# Substitutions in a nanobody designed against a DUF3227 protein

The target was a DUF3227 domain-containing protein from a Thermoproteota archaeon.

Target sequence: MREDIMQDPVARKFNANFFEDMLANAVVETLEEILGSVATGAIIRMIAELNQSSRESALRDPKALHLGLLGLFGKEGKIIERRILQKLRNNVEAQIDVDGDFLEEIEKIGISYFML

Starting nanobody, numbered sequentially: EVQLVESGGGLVQPGGSLTLSCAASGFSISDRIMAWYRQAPGKKRELVAGIGTTGFTDYMDSVKGRFTISRDNAKNSVYLQMNSLRAEDTAVYYCATRRSLLSLKSEGGSGEPLWGQGTLVTVSS

Here is the predicted structure of the unmutated complex.
Amino acid sequence: MREDIMQDPVARKFNANFFEDMLANAVVETLEEILGSVATGAIIRMIAELNQSSRESALRDPKALHLGLLGLFGKEGKIIERRILQKLRNNVEAQIDVDGDFLEEIEKIGISYFML
Amino acid sequence: EVQLVESGGGLVQPGGSLTLSCAASGFSISDRIMAWYRQAPGKKRELVAGIGTTGFTDYMDSVKGRFTISRDNAKNSVYLQMNSLRAEDTAVYYCATRRSLLSLKSEGGSGEPLWGQGTLVTVSS
């Protein structure tokens, strides 16, 4: 059983690096579930190219992911974003609307940990 | 050099209104989450309201419908409109900020909030 990154039972401290890894994992898992491993690698490379960044940086950049998924998949990119948000909701204590705006919902996570 | 300065606190009767202001200097708030905290005598500091770079807002339950947080990036400022004030709203109010999760490419400090010095709000019954 993994423990929460925060060890204090009364308060939890936000760790931006932990969130970045959580986001990257959620993205990779979602794409692999929908498209398989080979297509996932290609999609990540294309998102990174559109963002003019490394693959590691693009996976950790919510704006790059949003623009890349919409650019590559159009409206169907929202389905991918919804599943990413589902995985994030499972790992955070924030009230996430998986049907909400992708960038707004991610920012809610930061606000919720700020509020803790 | 880098600082948040709150103003607008004072003495007000129950049911009254106040507007708190928070001016940032030495940095831009445009890529930051902004928040108001308060600390009443003998209590821990608690988050009252937060506002993101997208304009999303969230509030503690006891102030929903009474308080409104807003931001003006052009004036590098954040505001808290407090209506229908109650005795339990008496506290020192602090402005605070941290980097938005949407703006992870910024250089410099990460994770730790920057705090203002506070402004006192007294609601006298």

All structures and binding effects here were computed, so they are plausible estimates rather than measurements.

## Ile33→Val/Leu101→Trp

The Ile33→Val/Leu101→Trp mutant was predicted to bind far worse than the starting design. Ile33 in CDR1 had rested against target Gly110, Ile111 and Phe114, and Leu101 in CDR3 against target Phe19, Ile109 and Gly110. Reshaping both side chains may have spoiled this nonpolar fit, but the mutant could not be placed reliably.

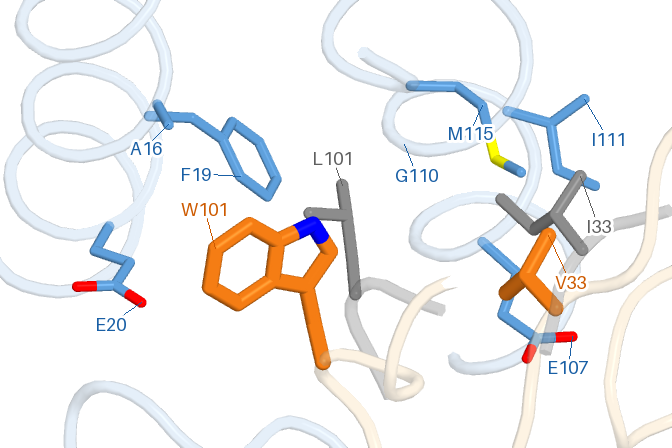
Ile33→Val/Leu101→Trp, with old side chains gray, new ones orange and target residues, including Phe19, Gly110 and Ile111, blue. Each close-up shows one of several predicted models, with close polar atoms joined by dashes; the discussion ignores those that don't recur across predictions.

## Lys105→Arg

Lys105→Arg in CDR3 was predicted to strengthen binding and entered the parent sequence. Lysine's salt bridge with target Asp61 gave way to a hydrogen bond with Asn17 and a backbone hydrogen bond with Glu20, while binder Leu104 moved from target Glu20 to Arg60 and Asp61. Arginine's broader hydrogen-bonding group may have suited this polar patch.

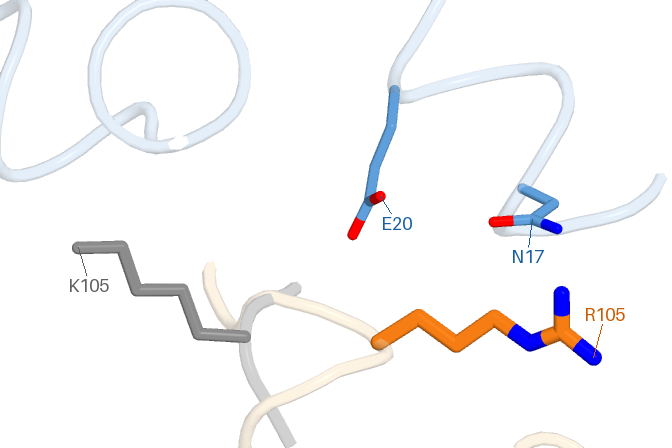
Lys105→Arg beside target Asn17 and Glu20, with the old binder overlaid on the new pose.

## Ser103→Phe

Ser103→Phe in CDR3 scored about level with the parent sequence and was not kept. Serine had only grazed target Glu20, whereas the ring lay against Lys63. Neighbouring contacts were both gained and lost, perhaps cancelling out.

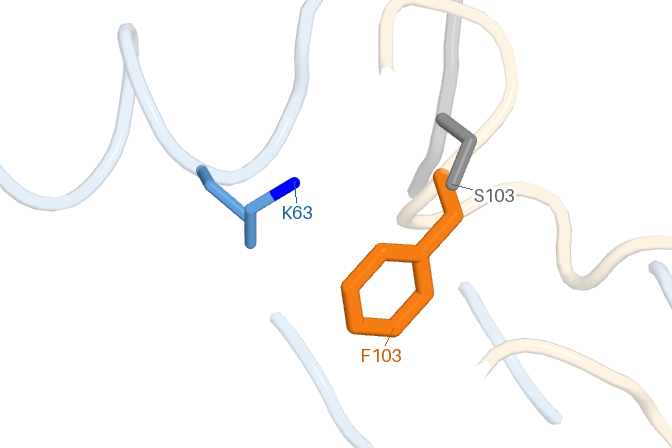
Ser103→Phe beside target Lys63.

## Arg105→Leu

With Arg105→Leu, the nanobody came out far behind in the prediction. No dependable complex emerged, but leucine lacks both arginine's charge and its side-chain donors, so the loss of polar bonding around target Asn17 and Glu20 was a likely cause.

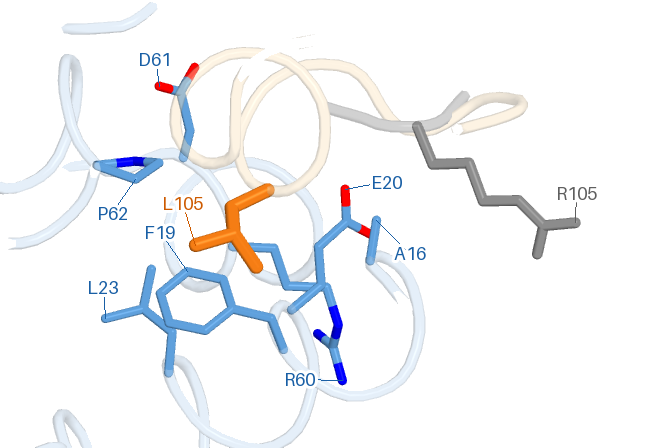
Arg105→Leu overlaid on the earlier pose, near target Glu20, Arg60 and Asp61.

## Phe56→Leu/Arg98→Gln

Phe56→Leu/Arg98→Gln was predicted to weaken binding. Leu56 in CDR2 retained phenylalanine's contacts with target Lys108 and Ile111. Gln98 in CDR3 still touched target Phe114 but lacked arginine's hydrogen bonds to the backbone of Tyr113 and Phe114. That loss may have mattered, although neither substitution was tested alone.

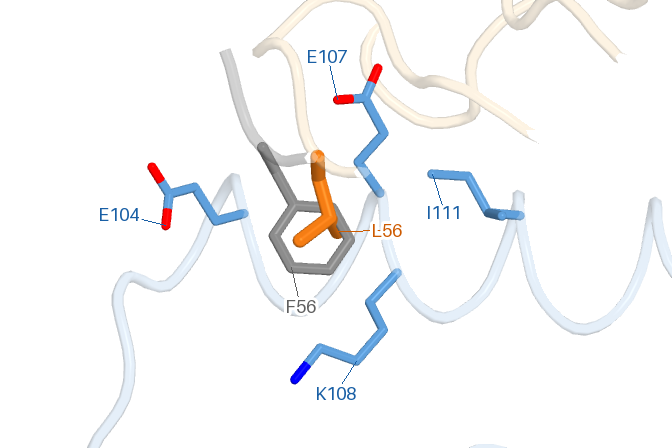
Phe56→Leu among target Glu104, Glu107, Lys108 and Ile111.

## Phe56→Ile

The Phe56→Ile mutant was predicted to bind more tightly and became the parent sequence. The nanobody shifted, with Ile56 keeping target Lys108 and exchanging Ile111 for Glu104, while binder Arg105 lost its backbone hydrogen bond to target Glu20. A compact, β-branched side chain may have fitted this helix better, though the contacts offered no clear explanation.

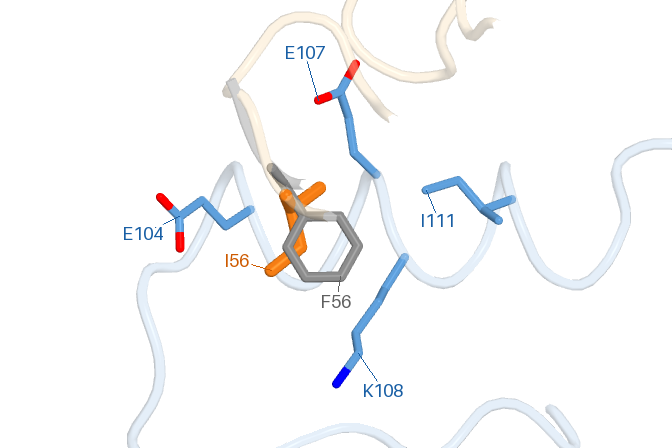
Phe56→Ile among target Glu104, Glu107, Lys108 and Ile111.

## Thr54→His

Thr54→His in CDR2 scored far below the parent sequence. Threonine had nestled against target Leu103 and Glu104 and hydrogen-bonded to Glu107 through both backbone and side chain. In the altered pose, histidine merely brushed Glu107, suggesting that its ring was too bulky to replace the small hydroxyl group.

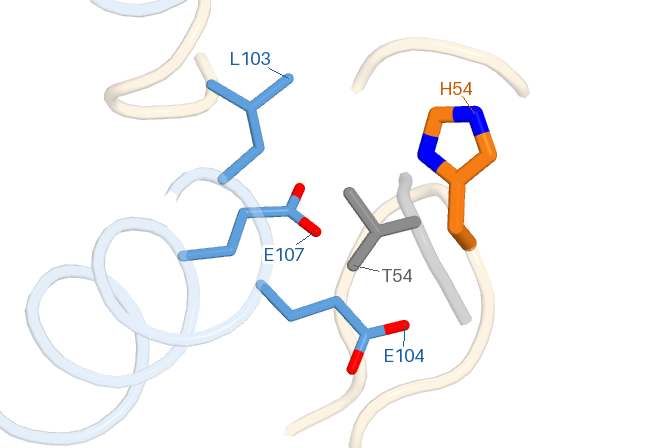
Thr54→His beside target Leu103, Glu104 and Glu107.

## Gly52→Asn

Gly52→Asn in CDR2 was predicted to weaken binding greatly. Glycine had made only glancing contact with target Glu107 and Ile111, and the mutant's placement was uncertain. There may have been no room for asparagine, or the loop may have needed glycine's flexibility.

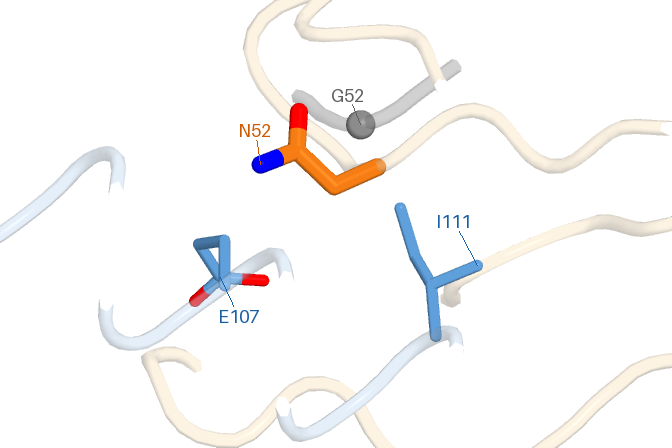
Gly52→Asn near target Glu107 and Ile111.

## Thr53→Lys

The prediction put Thr53→Lys, also in CDR2, far behind. Lysine kept the backbone hydrogen bond to target Glu107 but lost threonine's side-chain bond and brought a positive charge near target Lys63. The binder moved, and its Thr54 also lost its bonds to Glu107. Repulsion and the broken network probably outweighed a new salt bridge between binder Arg99 and target Glu20.

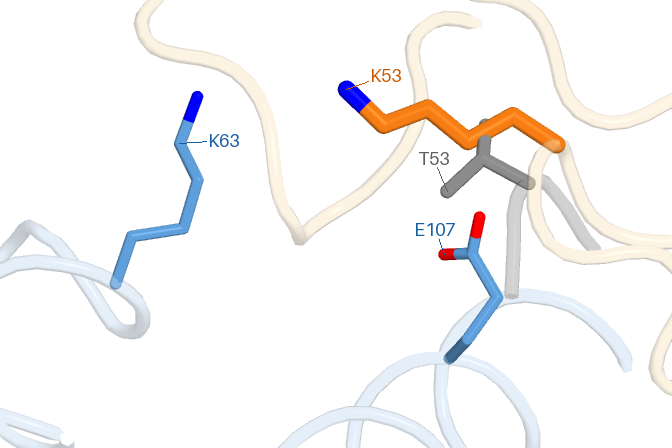
Thr53→Lys with target Lys63 and Glu107.

## Arg98→Ile

The Arg98→Ile mutant was predicted to bind much more weakly. Isoleucine still lay against target Phe114, but its side chain could not hydrogen-bond to that residue's backbone. As the pose changed, binder Tyr37 took up such a bond, while it and binder Trp115 lost contact with target Met115. Nonpolar contact alone seemed insufficient at position 98.

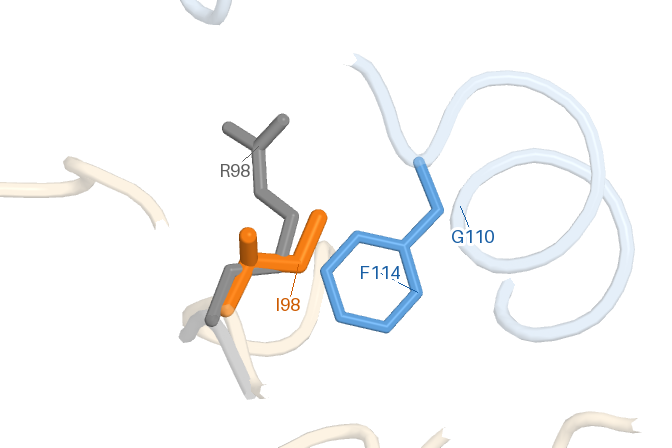
Arg98→Ile near target Gly110 and Phe114, with the old binder overlaid on the new pose.

## Gly50→Tyr/Arg98→Gln

Gly50→Tyr/Arg98→Gln scored far above the parent sequence, and both substitutions were carried forward. Tyr50 in CDR2 leaned on target Ile111, which glycine had scarcely reached. Gln98 kept the hydrogen bond to the backbone of target Phe114 and added contact with Met115. The binder repositioned, its Ile33 trading target Gly110 and Phe114 for Glu107 and Met115. Tyrosine plausibly filled a gap, but the gain could be credited only to the pair.

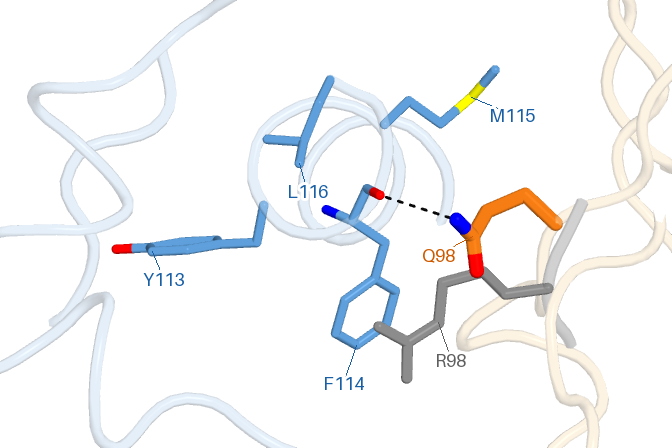
Arg98→Gln beside target Tyr113, Phe114, Met115 and Leu116.

## Leu101→Phe/Leu102→Phe

The CDR3 mutant Leu101→Phe/Leu102→Phe was predicted to bind far worse. Position 101 lost target Phe14 and Ile109 and gained Ile106, which position 102 gave up. Binder Ser100 also lost its hydrogen bond to target Glu107, and binder Arg105 a salt bridge it had by then formed with target Glu20. One or both rigid rings probably fitted this hydrophobic surface poorly.

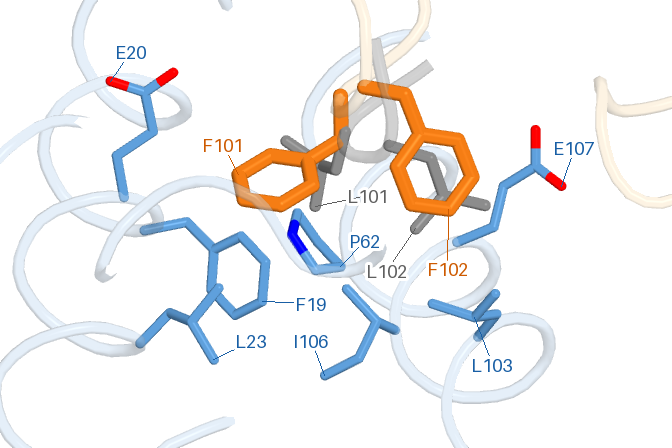
Leu101→Phe/Leu102→Phe among target residues including Phe19, Pro62, Leu103 and Ile106.

## Gln98→Arg/Leu104→Gly

Gln98→Arg/Leu104→Gly came out behind in the prediction. The restored arginine touched target Phe114 and Met115 without glutamine's hydrogen bond, and glycine in CDR3 gave up leucine's packing against target Ala16 and Glu20. Either loss could have contributed.

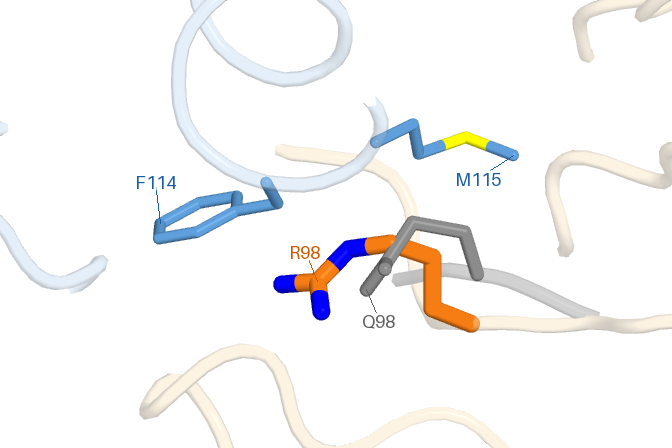
Gln98→Arg beside target Phe114 and Met115.

## Gln98→Val/Arg105→Val

Together, Gln98→Val/Arg105→Val were predicted to weaken binding sharply. Gln98 had bonded to the backbone of target Phe114. Arg105, despite lying near positively charged target Arg60, had formed a salt bridge with Glu20 and a hydrogen bond with Ser57. Valine side chains can make none of these bonds, which may explain why no convincing complex was found.

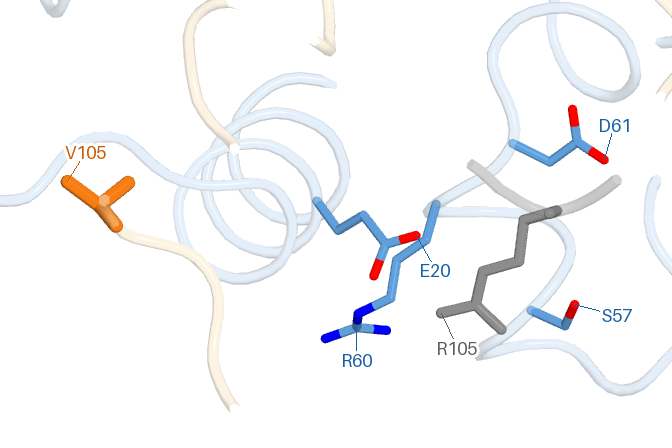
Arg105→Val overlaid on the earlier pose, near target Glu20, Ser57, Arg60 and Asp61.

## Leu104→Phe

Leu104→Phe scored below the parent sequence. The ring kept leucine's contact with target Ala16 but lost Glu20, against which binder Arg105 now rested. Leucine may have fitted better, although these modest rearrangements did not clearly explain the decline.

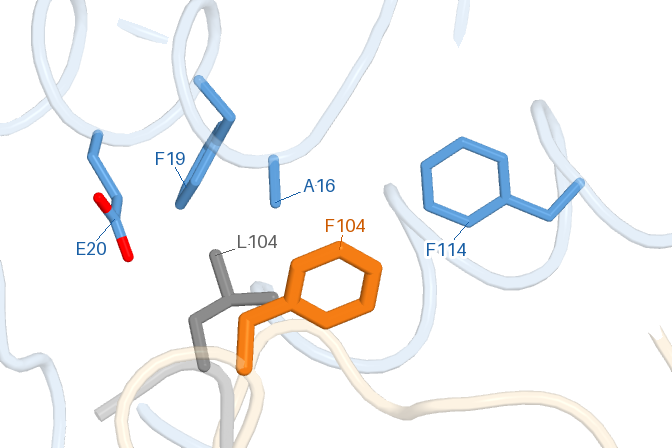
Leu104→Phe near target Ala16, Phe19, Glu20 and Phe114.

## Gly50→Tyr/Phe56→Ile/Arg98→Gln/Lys105→Arg

The best design carried these four substitutions, had a confidently modelled interface and was predicted to bind far better than the starting nanobody.

Final sequence: EVQLVESGGGLVQPGGSLTLSCAASGFSISDRIMAWYRQAPGKKRELVAYIGTTGITDYMDSVKGRFTISRDNAKNSVYLQMNSLRAEDTAVYYCATQRSLLSLRSEGGSGEPLWGQGTLVTVSS

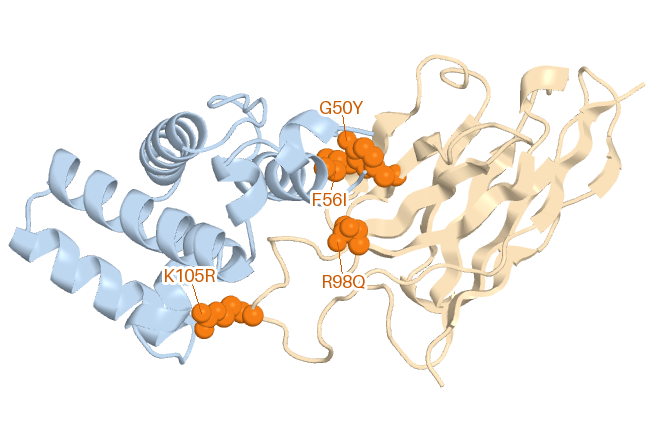
The final complex, with the target pale blue, the binder pale orange and side chains differing from the start as orange spheres.

The predictions favored a binder that surrounded target Glu107 with small hydrogen-bonding residues, namely Thr53, Thr54 and Ser100. They also favored leucines at binder positions 101, 102 and 104, covering the surface around target Phe19, Ile106 and Ala16, and isoleucines at 33 and 56 along the helix bearing Glu107. Binder Tyr50 on target Ile111 was favored jointly with binder Gln98 bonding to the backbone of target Phe114, and arginine was the preferred residue at binder position 105, near target Glu20.

The changes to avoid in the binder, by the same predictions, were larger residues at 52 to 54, aliphatic replacements at 98 or 105, and aromatic rings in place of the CDR3 leucines, although those at 101 and 102 were tested only in double mutants.